A lone arginine stood out among the mostly nonpolar residues of the binding site on the target, a ferrous iron transporter FeoA-like domain-containing protein from Gammaproteobacteria. The binder was a 68-residue miniprotein that met this site with two helices and the loop between them. All structures and binding effects described here were computed, and experiments would be needed to confirm them.

Target sequence: MVTLADLKPGQSAHIKHIDTSKPGVIRLMVLGLIEGAVVRSEHAAIGGDPLEISLFGASISVRKQQAAFFEIVLEPLCD

Starting binder sequence: SGSSSESKALKKAVRELAKTVVKLFNKKAPGKKFAADVPVDKLSNEELRDIIKEARAMIKKLEKAIAS

In silico complex, binder last:
Amino acid sequence: MVTLADLKPGQSAHIKHIDTSKPGVIRLMVLGLIEGAVVRSEHAAIGGDPLEISLFGASISVRKQQAAFFEIVLEPLCD
Amino acid sequence: SGSSSESKALKKAVRELAKTVVKLFNKKAPGKKFAADVPVDKLSNEELRDIIKEARAMIKKLEKAIAS
Repeated sequence: MVTLADLKPGQSAHIKHIDTSKPGVIRLMVLGLIEGAVVRSEHAAIGGDPLEISLFGASISVRKQQAAFFEIVLEPLCD
Repeated sequence: SGSSSESKALKKAVRELAKTVVKLFNKKAPGKKFAADVPVDKLSNEELRDIIKEARAMIKKLEKAIAS
């Protein structure tokens, strides 16, 4: 299982499954981290947390703790 | 009739903001239909107020991105 916490800067993915029973997850869903949304990791802070995630040209910061509750499918990029 | 509370109003506002975010996503990706059915029933008033503030800021960011 690959989660949003595994997404590295420059990689894109779409959200496959969201564990809504976990704390902080609903907030991120309201902000647009919903099933099927395409996301891209832009940058991570020093230490790799929080992640800076792009949604349709707008960005949000996501802590790795919450990011781990979002299962993703990596989008292939040209080599 | 008299059972309305701030919590009910805040939950409604959060649901409407989530729908607005999805509407903006659908403008950016014609041909895809996103749906946001966000379970807000167990959130505290403090959490709901924080979410509303953040969602309004996110909507402004998305509107700028669409207008560009």

Each variant was compared with the parent sequence, meaning the best design up to that point. All mutations were in the binder.

The predicted outcome of F25Y with M58E was a loss of binding. Tyr25, in helix 1, gained a hydrogen bond to the backbone of target Leu31 but left target Ile34. In helix 2, Met58 had reached target Leu31, Leu55, Ala58 and Ile60, whereas glutamate kept only Leu31. Placing a carboxylate against these nonpolar residues may have been costly, although the two mutations were not separated.

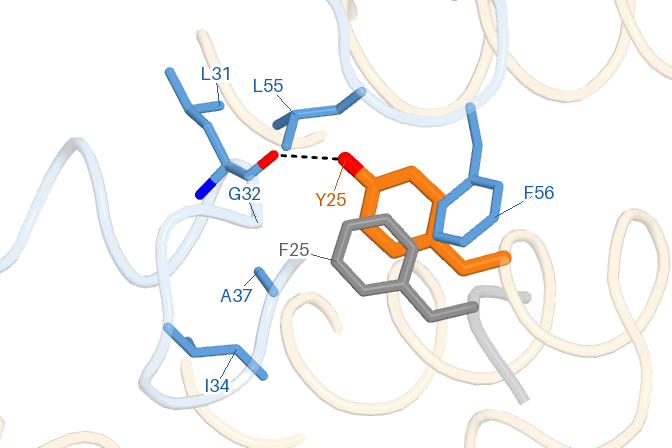
F25Y beside target Leu31, Ile34, Leu55 and Phe56, with the old side chain gray, the new one orange and target residues blue. Throughout, dashed lines are the polar contacts of just the one model drawn; only those that persist from model to model count as bonds in the text.

With V22L, F25M, E54I and L62W introduced, predicted affinity fell sharply. Leu22 made fuller contact with target Ile34, and Met25 exchanged target Leu55 for Ala37. Ile54 gave up the salt bridge from Glu54 to target Arg27, and position 62 left target Ala58. Both Ile54 and Trp62 now leaned on target Leu31, possibly crowding binder Met58, which lost target Leu55 and Ala58.

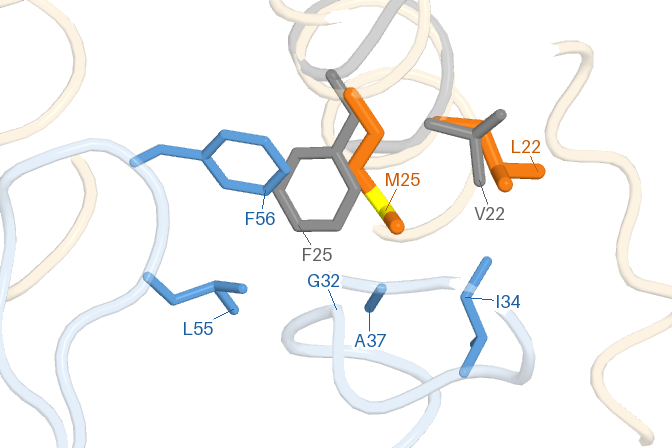
F25M and V22L with target Gly32, Ile34, Ala37, Leu55 and Phe56.

Swapping in A36F and P39Y gave a much weaker binder in the prediction. Phe36 reached target Met29, Val30 and Ile34, where alanine had made no lasting contact, but Tyr39 lost most of the proline's packing against target Thr20 and Ile26. Binder Phe34 and Val38 also parted from target Phe56 and Val30, respectively, suggesting that the added rings disturbed the loop.

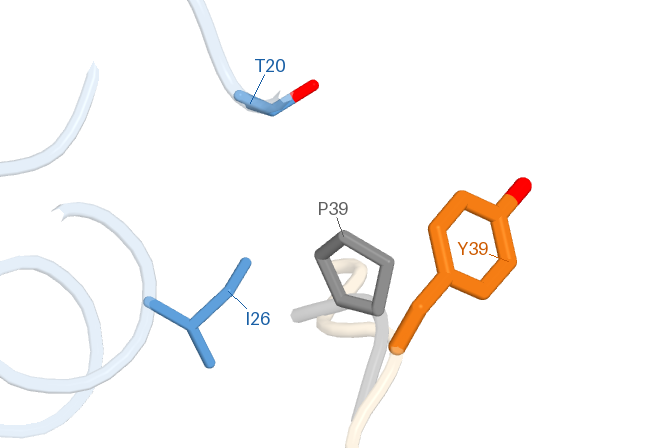
P39Y with target Thr20 and Ile26.

The computed outcome of A35K, K53R, M58Q and K60R was a gain in binding, and all four entered the parent sequence. Gln58 traded methionine's broad nonpolar contacts for packing on target Leu31 alone and a hydrogen bond to its backbone, an interaction suited to a neutral amide. Lys35 only grazed target Ile34, and neither arginine engaged the target consistently. Gln58 was thus the likeliest contributor, though not an isolated one.

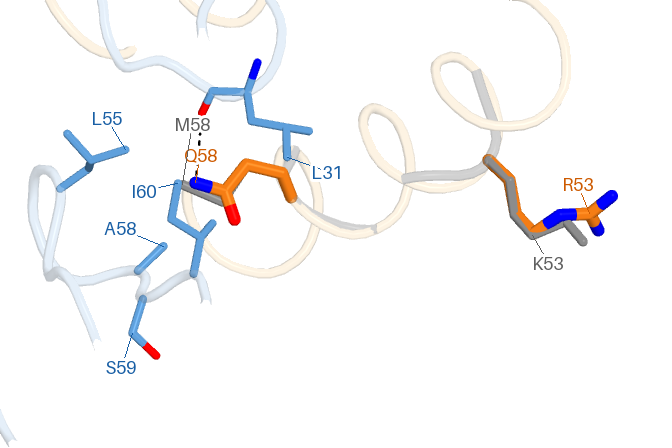
M58Q and K53R with target Leu31, Leu55, Ala58, Ser59 and Ile60.

With K28I and V40F introduced, modelled affinity held roughly steady, and neither was kept. Ile28 lay against target Phe56 as lysine had, and Phe40 turned a marginal contact with target Ile26 into packing. Gains and losses elsewhere, including around target Ile34, may have cancelled out.

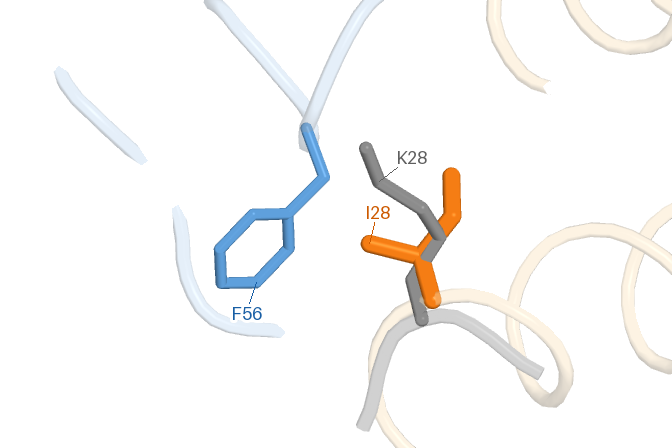
K28I with target Phe56.

Swapping in P39D and Q58E produced a weaker predicted binder. Asp39 only brushed target Ile26, where proline had rested on both Thr20 and Ile26. Glu58 contacted target Leu31 and Ile60 but lost the backbone hydrogen bond. Unlike glutamine, a charged glutamate cannot donate a hydrogen bond to a carbonyl oxygen, which may help explain why both Glu58 variants fared poorly.

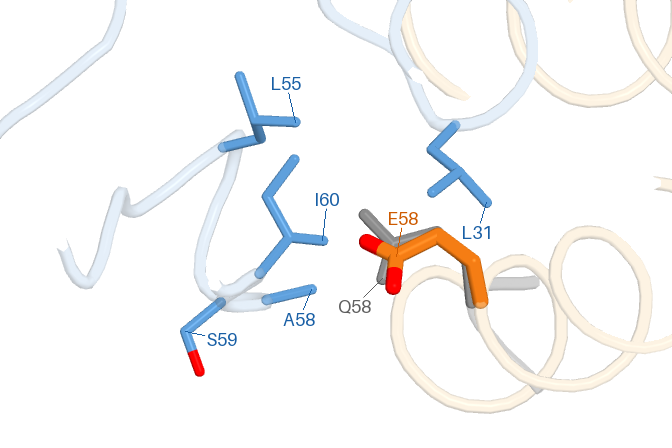
Q58E with target Leu31, Leu55, Ala58, Ser59 and Ile60.

The outcome of A36V with P39D was a predicted gain in binding, and both were carried forward. Val36 settled against target Ile34, which alanine had not engaged. Asp39 again gave up the proline's contacts, but binder Val38 now covered target Ile26. Since P39D had also appeared in a weaker variant, the modest nonpolar addition at position 36 seemed the more plausible cause.

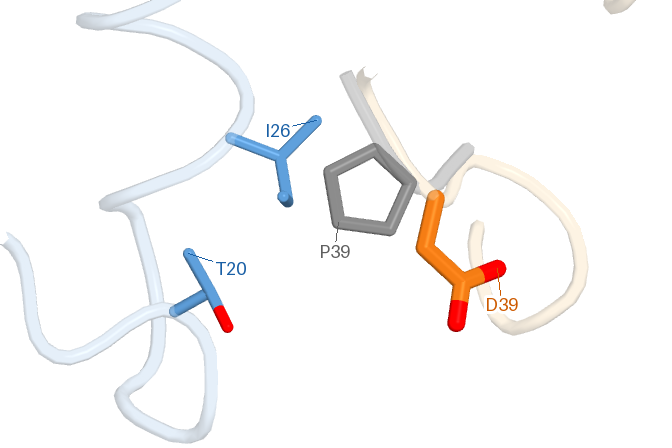
P39D with target Thr20 and Ile26.

With V21Y and Q58V introduced, computed affinity fell steeply. Tyr21 pressed on target Val30 and Leu31, which Val21 had only skimmed. However, the short Val58 side chain could not hydrogen-bond to target Leu31 and scarcely reached it. Binder Lys61 also lost its bond to the backbone of target Ser59, so helix 2 was probably less firmly anchored.

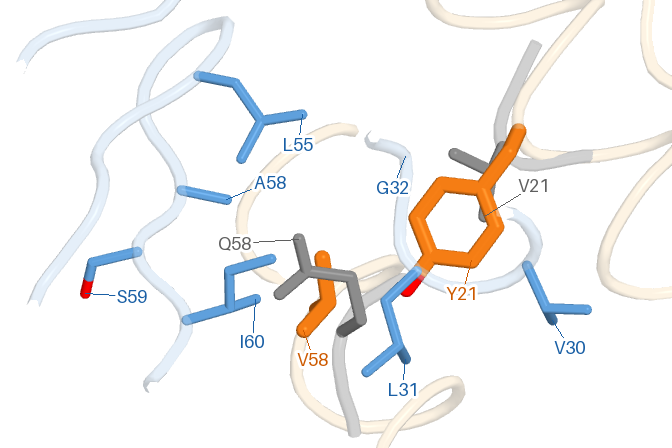
Q58V and V21Y with target residues including Val30, Leu31, Ala58 and Ser59.

Swapping in L17N and D37K left predicted binding much like that of the parent sequence, which was retained. Position 17 had no persistent target contact before or after, and position 37 stayed at the fringe of target Met29. Even a charge reversal seemed tolerable at this edge.

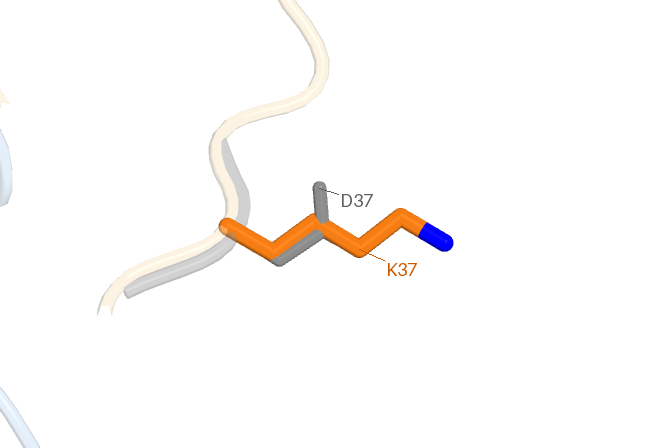
D37K, with no target residue near enough to be drawn.

The modelled outcome of K28L with I51Y was a large loss of binding. Leu28 lost the lysine's contact with target Phe56. Ile51 had fitted against target Arg27 and Val30, whereas Tyr51 met Ile26 and Val30, and the binder docked differently. Because isoleucine had been tolerated at position 28, the bulky tyrosine was the likelier cause.

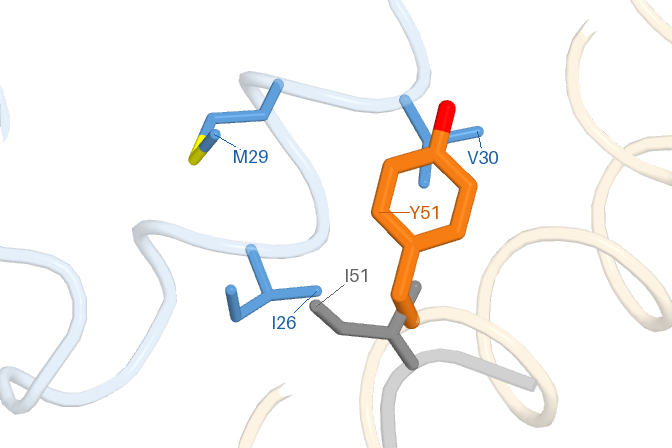
I51Y with target Ile26, Met29 and Val30, the earlier binder superimposed on the variant's pose.

With D39H, I51V, Q58M and A65L introduced, predicted affinity dropped markedly. His39 remained peripheral, Val51 kept target Arg27 and Val30, and Leu65 added target Ala58 to the existing Gly57 contact. Met58 lay only against target Ala58, losing both the packing and the hydrogen bond at Leu31. That loss probably contributed, as may the contacts shed by binder Phe25, Val38 and Leu62.

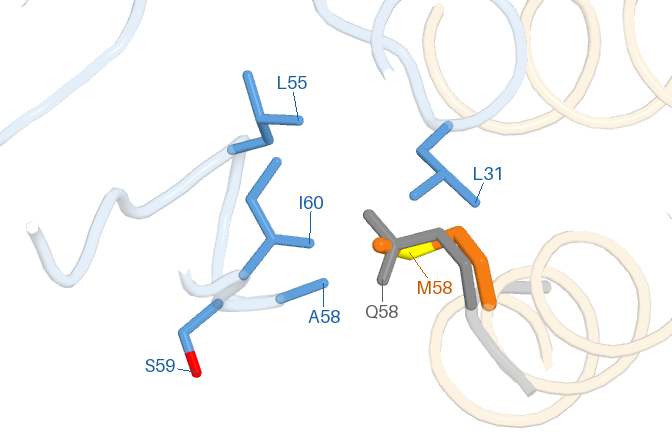
Q58M with target Leu31, Leu55, Ala58, Ser59 and Ile60.

Swapping in A29I, I51L, E54L and Q58F gave a far weaker predicted binder. The replaced residues had contacted target Phe56, Arg27, Val30 and Leu31, and the new side chains could supply neither the salt bridge nor the backbone hydrogen bond. The variant could not be placed reliably on the target, so no new contacts were available to explain the result.

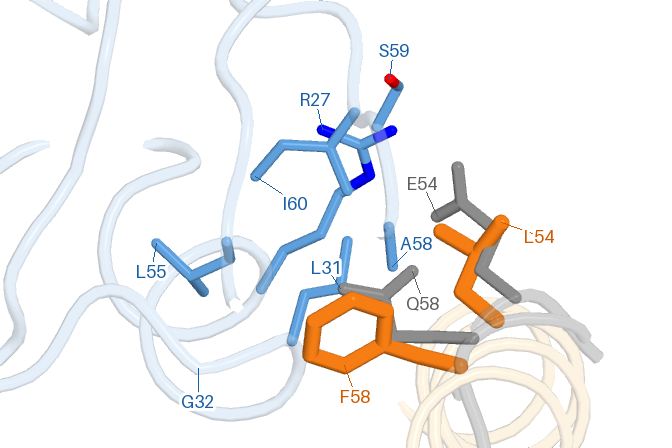
Q58F and E54L with target residues including Arg27, Leu31, Leu55 and Ala58.

The predicted outcome of I51E with Q58I was a severe loss of binding. Again the binding mode was uncertain. On chemical grounds, Glu51 put a charge where isoleucine had covered target Val30 and Arg27, and Ile58 removed the amide that bonded to target Leu31. Either could have been responsible.

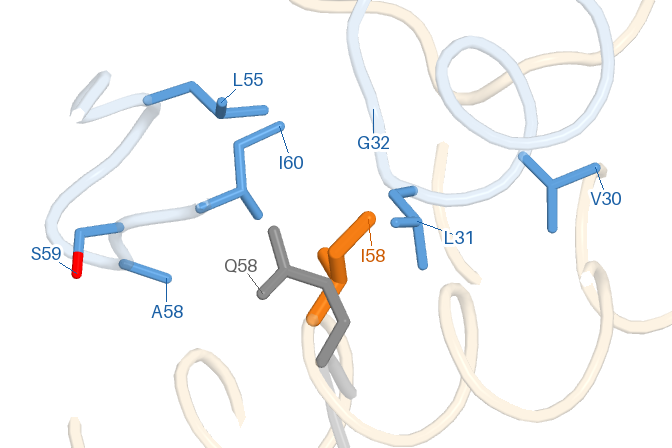
Q58I with target Val30, Leu31, Leu55 and Ile60, the variant superimposed on the earlier design's pose.

With V14I and F34N introduced, modelled affinity fell substantially. Ile14 improved on valine's slight contact with target Val30. In the loop, Phe34 had spanned target Ile34, Gly36, Ala37 and Phe56, but asparagine only skirted that surface and missed Phe56. Binder Phe25 and Ala29 lost contacts too, suggesting that the ring both covered the target and supported its neighbours.

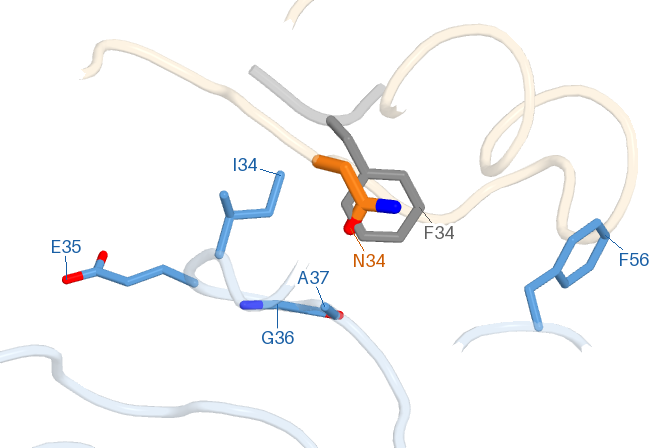
F34N with target Ile34, Glu35, Gly36, Ala37 and Phe56.

Swapping in E54Y and L62W left the binder much weaker by prediction. Trp62 extended from leucine's contact with target Ala58 to Leu31, Leu55 and Phe56, and hydrogen-bonded to the Leu55 backbone. Yet Tyr54 lost the salt bridge to target Arg27, and binder Ala18 and Val38 came away from target Val30. The tryptophan may have gained its contacts at the expense of the wider fit.

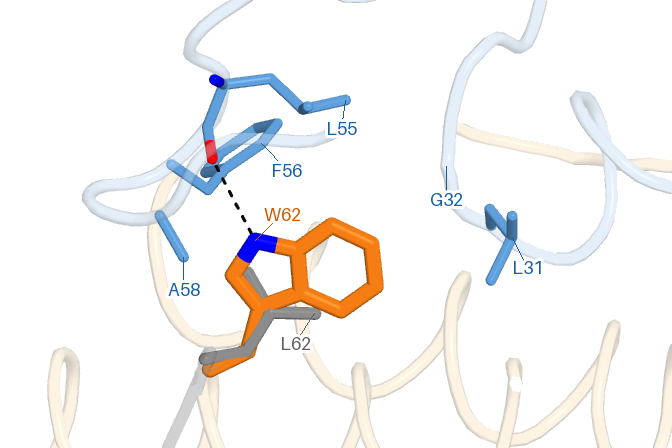
L62W with target Leu31, Gly32, Leu55, Phe56 and Ala58.

The computed outcome of A55N with Q58M was a large loss of binding. Asn55 packed against target Val30, which alanine had hardly reached, and bonded to its backbone. Met58 recovered its original nonpolar contacts but lacked the hydrogen bond to target Leu31. A bond at the neighbouring residue was apparently no substitute, and burying the asparagine may have carried its own cost.

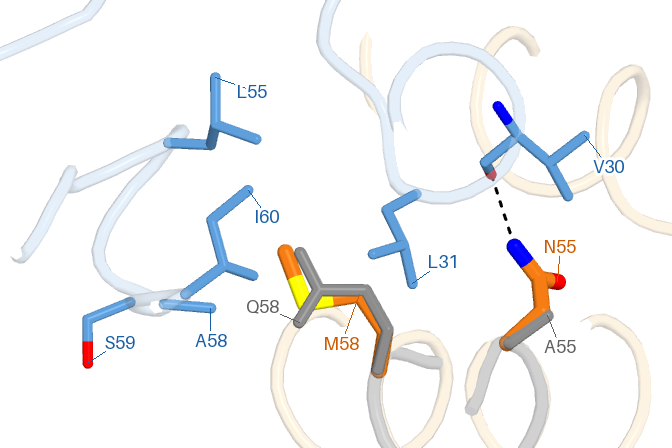
Q58M and A55N with target residues including Val30, Leu31, Leu55 and Ile60.

With V36A and D37N introduced, predicted affinity fell. Ala36 lost valine's contact with target Ile34, and binder Val38 withdrew from target Ile26. Asn37, like aspartate, only grazed target Met29. As position 37 had earlier tolerated lysine, removal of the valine was the more probable cause.

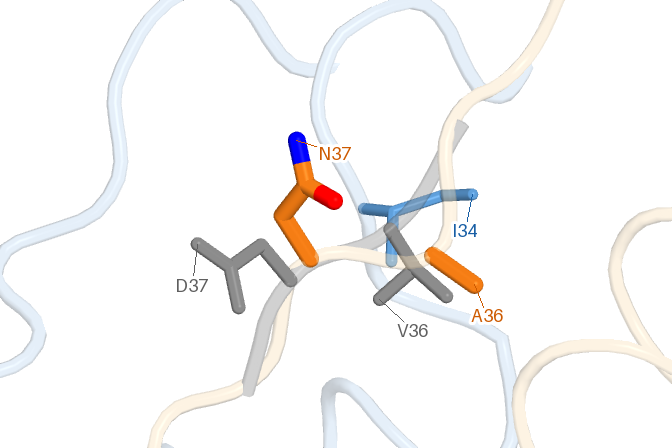
V36A and D37N with target Ile34.

Swapping in F25M and E54V yielded a stronger predicted binder, and both were kept. Met25 retained target Gly32, Ile34 and Phe56 but not Leu55, and binder Val36 no longer packed against target Ile34. Val54 lay against target Arg27 and Leu31, while binder Asp50 took over the salt bridge to Arg27 from Glu54. No such handover had appeared with Ile54 or Tyr54, which might explain the difference, although those variants carried other mutations too.

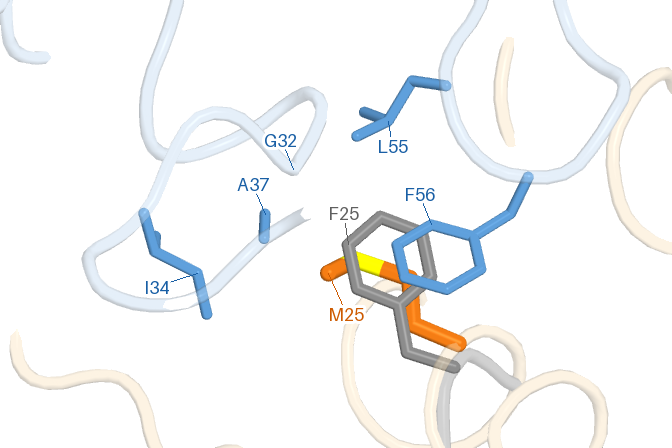
F25M with target Gly32, Ile34, Ala37, Leu55 and Phe56.

This last variant was the best overall and was predicted to bind far better than the starting design, with a confidently modelled interface. It carried F25M, A35K, A36V, P39D, K53R, E54V, M58Q and K60R.

Final binder sequence: SGSSSESKALKKAVRELAKTVVKLMNKKAPGKKFKVDVDVDKLSNEELRDIIRVARAQIRKLEKAIAS

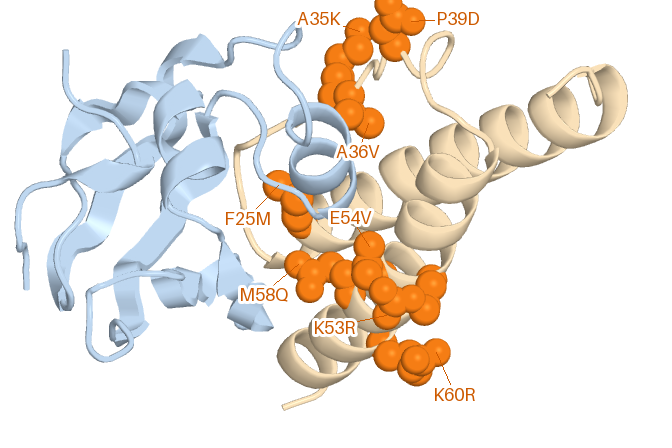
The final complex, with the target pale blue, the binder pale orange and side chains that differ from the start as orange spheres.

The predictions favored a closely fitted nonpolar face secured by a few polar interactions. On the binder, Met25 and the aromatic Phe34 covered target Ile34 and Phe56, with Lys28 and Ala29 flanking Phe56. Medium aliphatic side chains at binder positions 38, 43, 51 and 54 lined the target helix from Ile26 to Leu31, and valine appeared preferable to alanine or phenylalanine at binder position 36. The favored polar anchors were a neutral amide at position 58 for the backbone of target Leu31, lysine at 61 for the backbone of target Ser59, and an acidic residue at 50 or 54 for target Arg27.

The predictions disfavored variants that replaced binder Gln58 or Phe34, altered Ile51, or left target Arg27 without an acidic partner. They also went against variants with large aromatic rings at binder positions 21, 36, 39, 54 or 62, even where those rings added contacts. Because mutations always came in combination, each of these positional preferences remained an inference.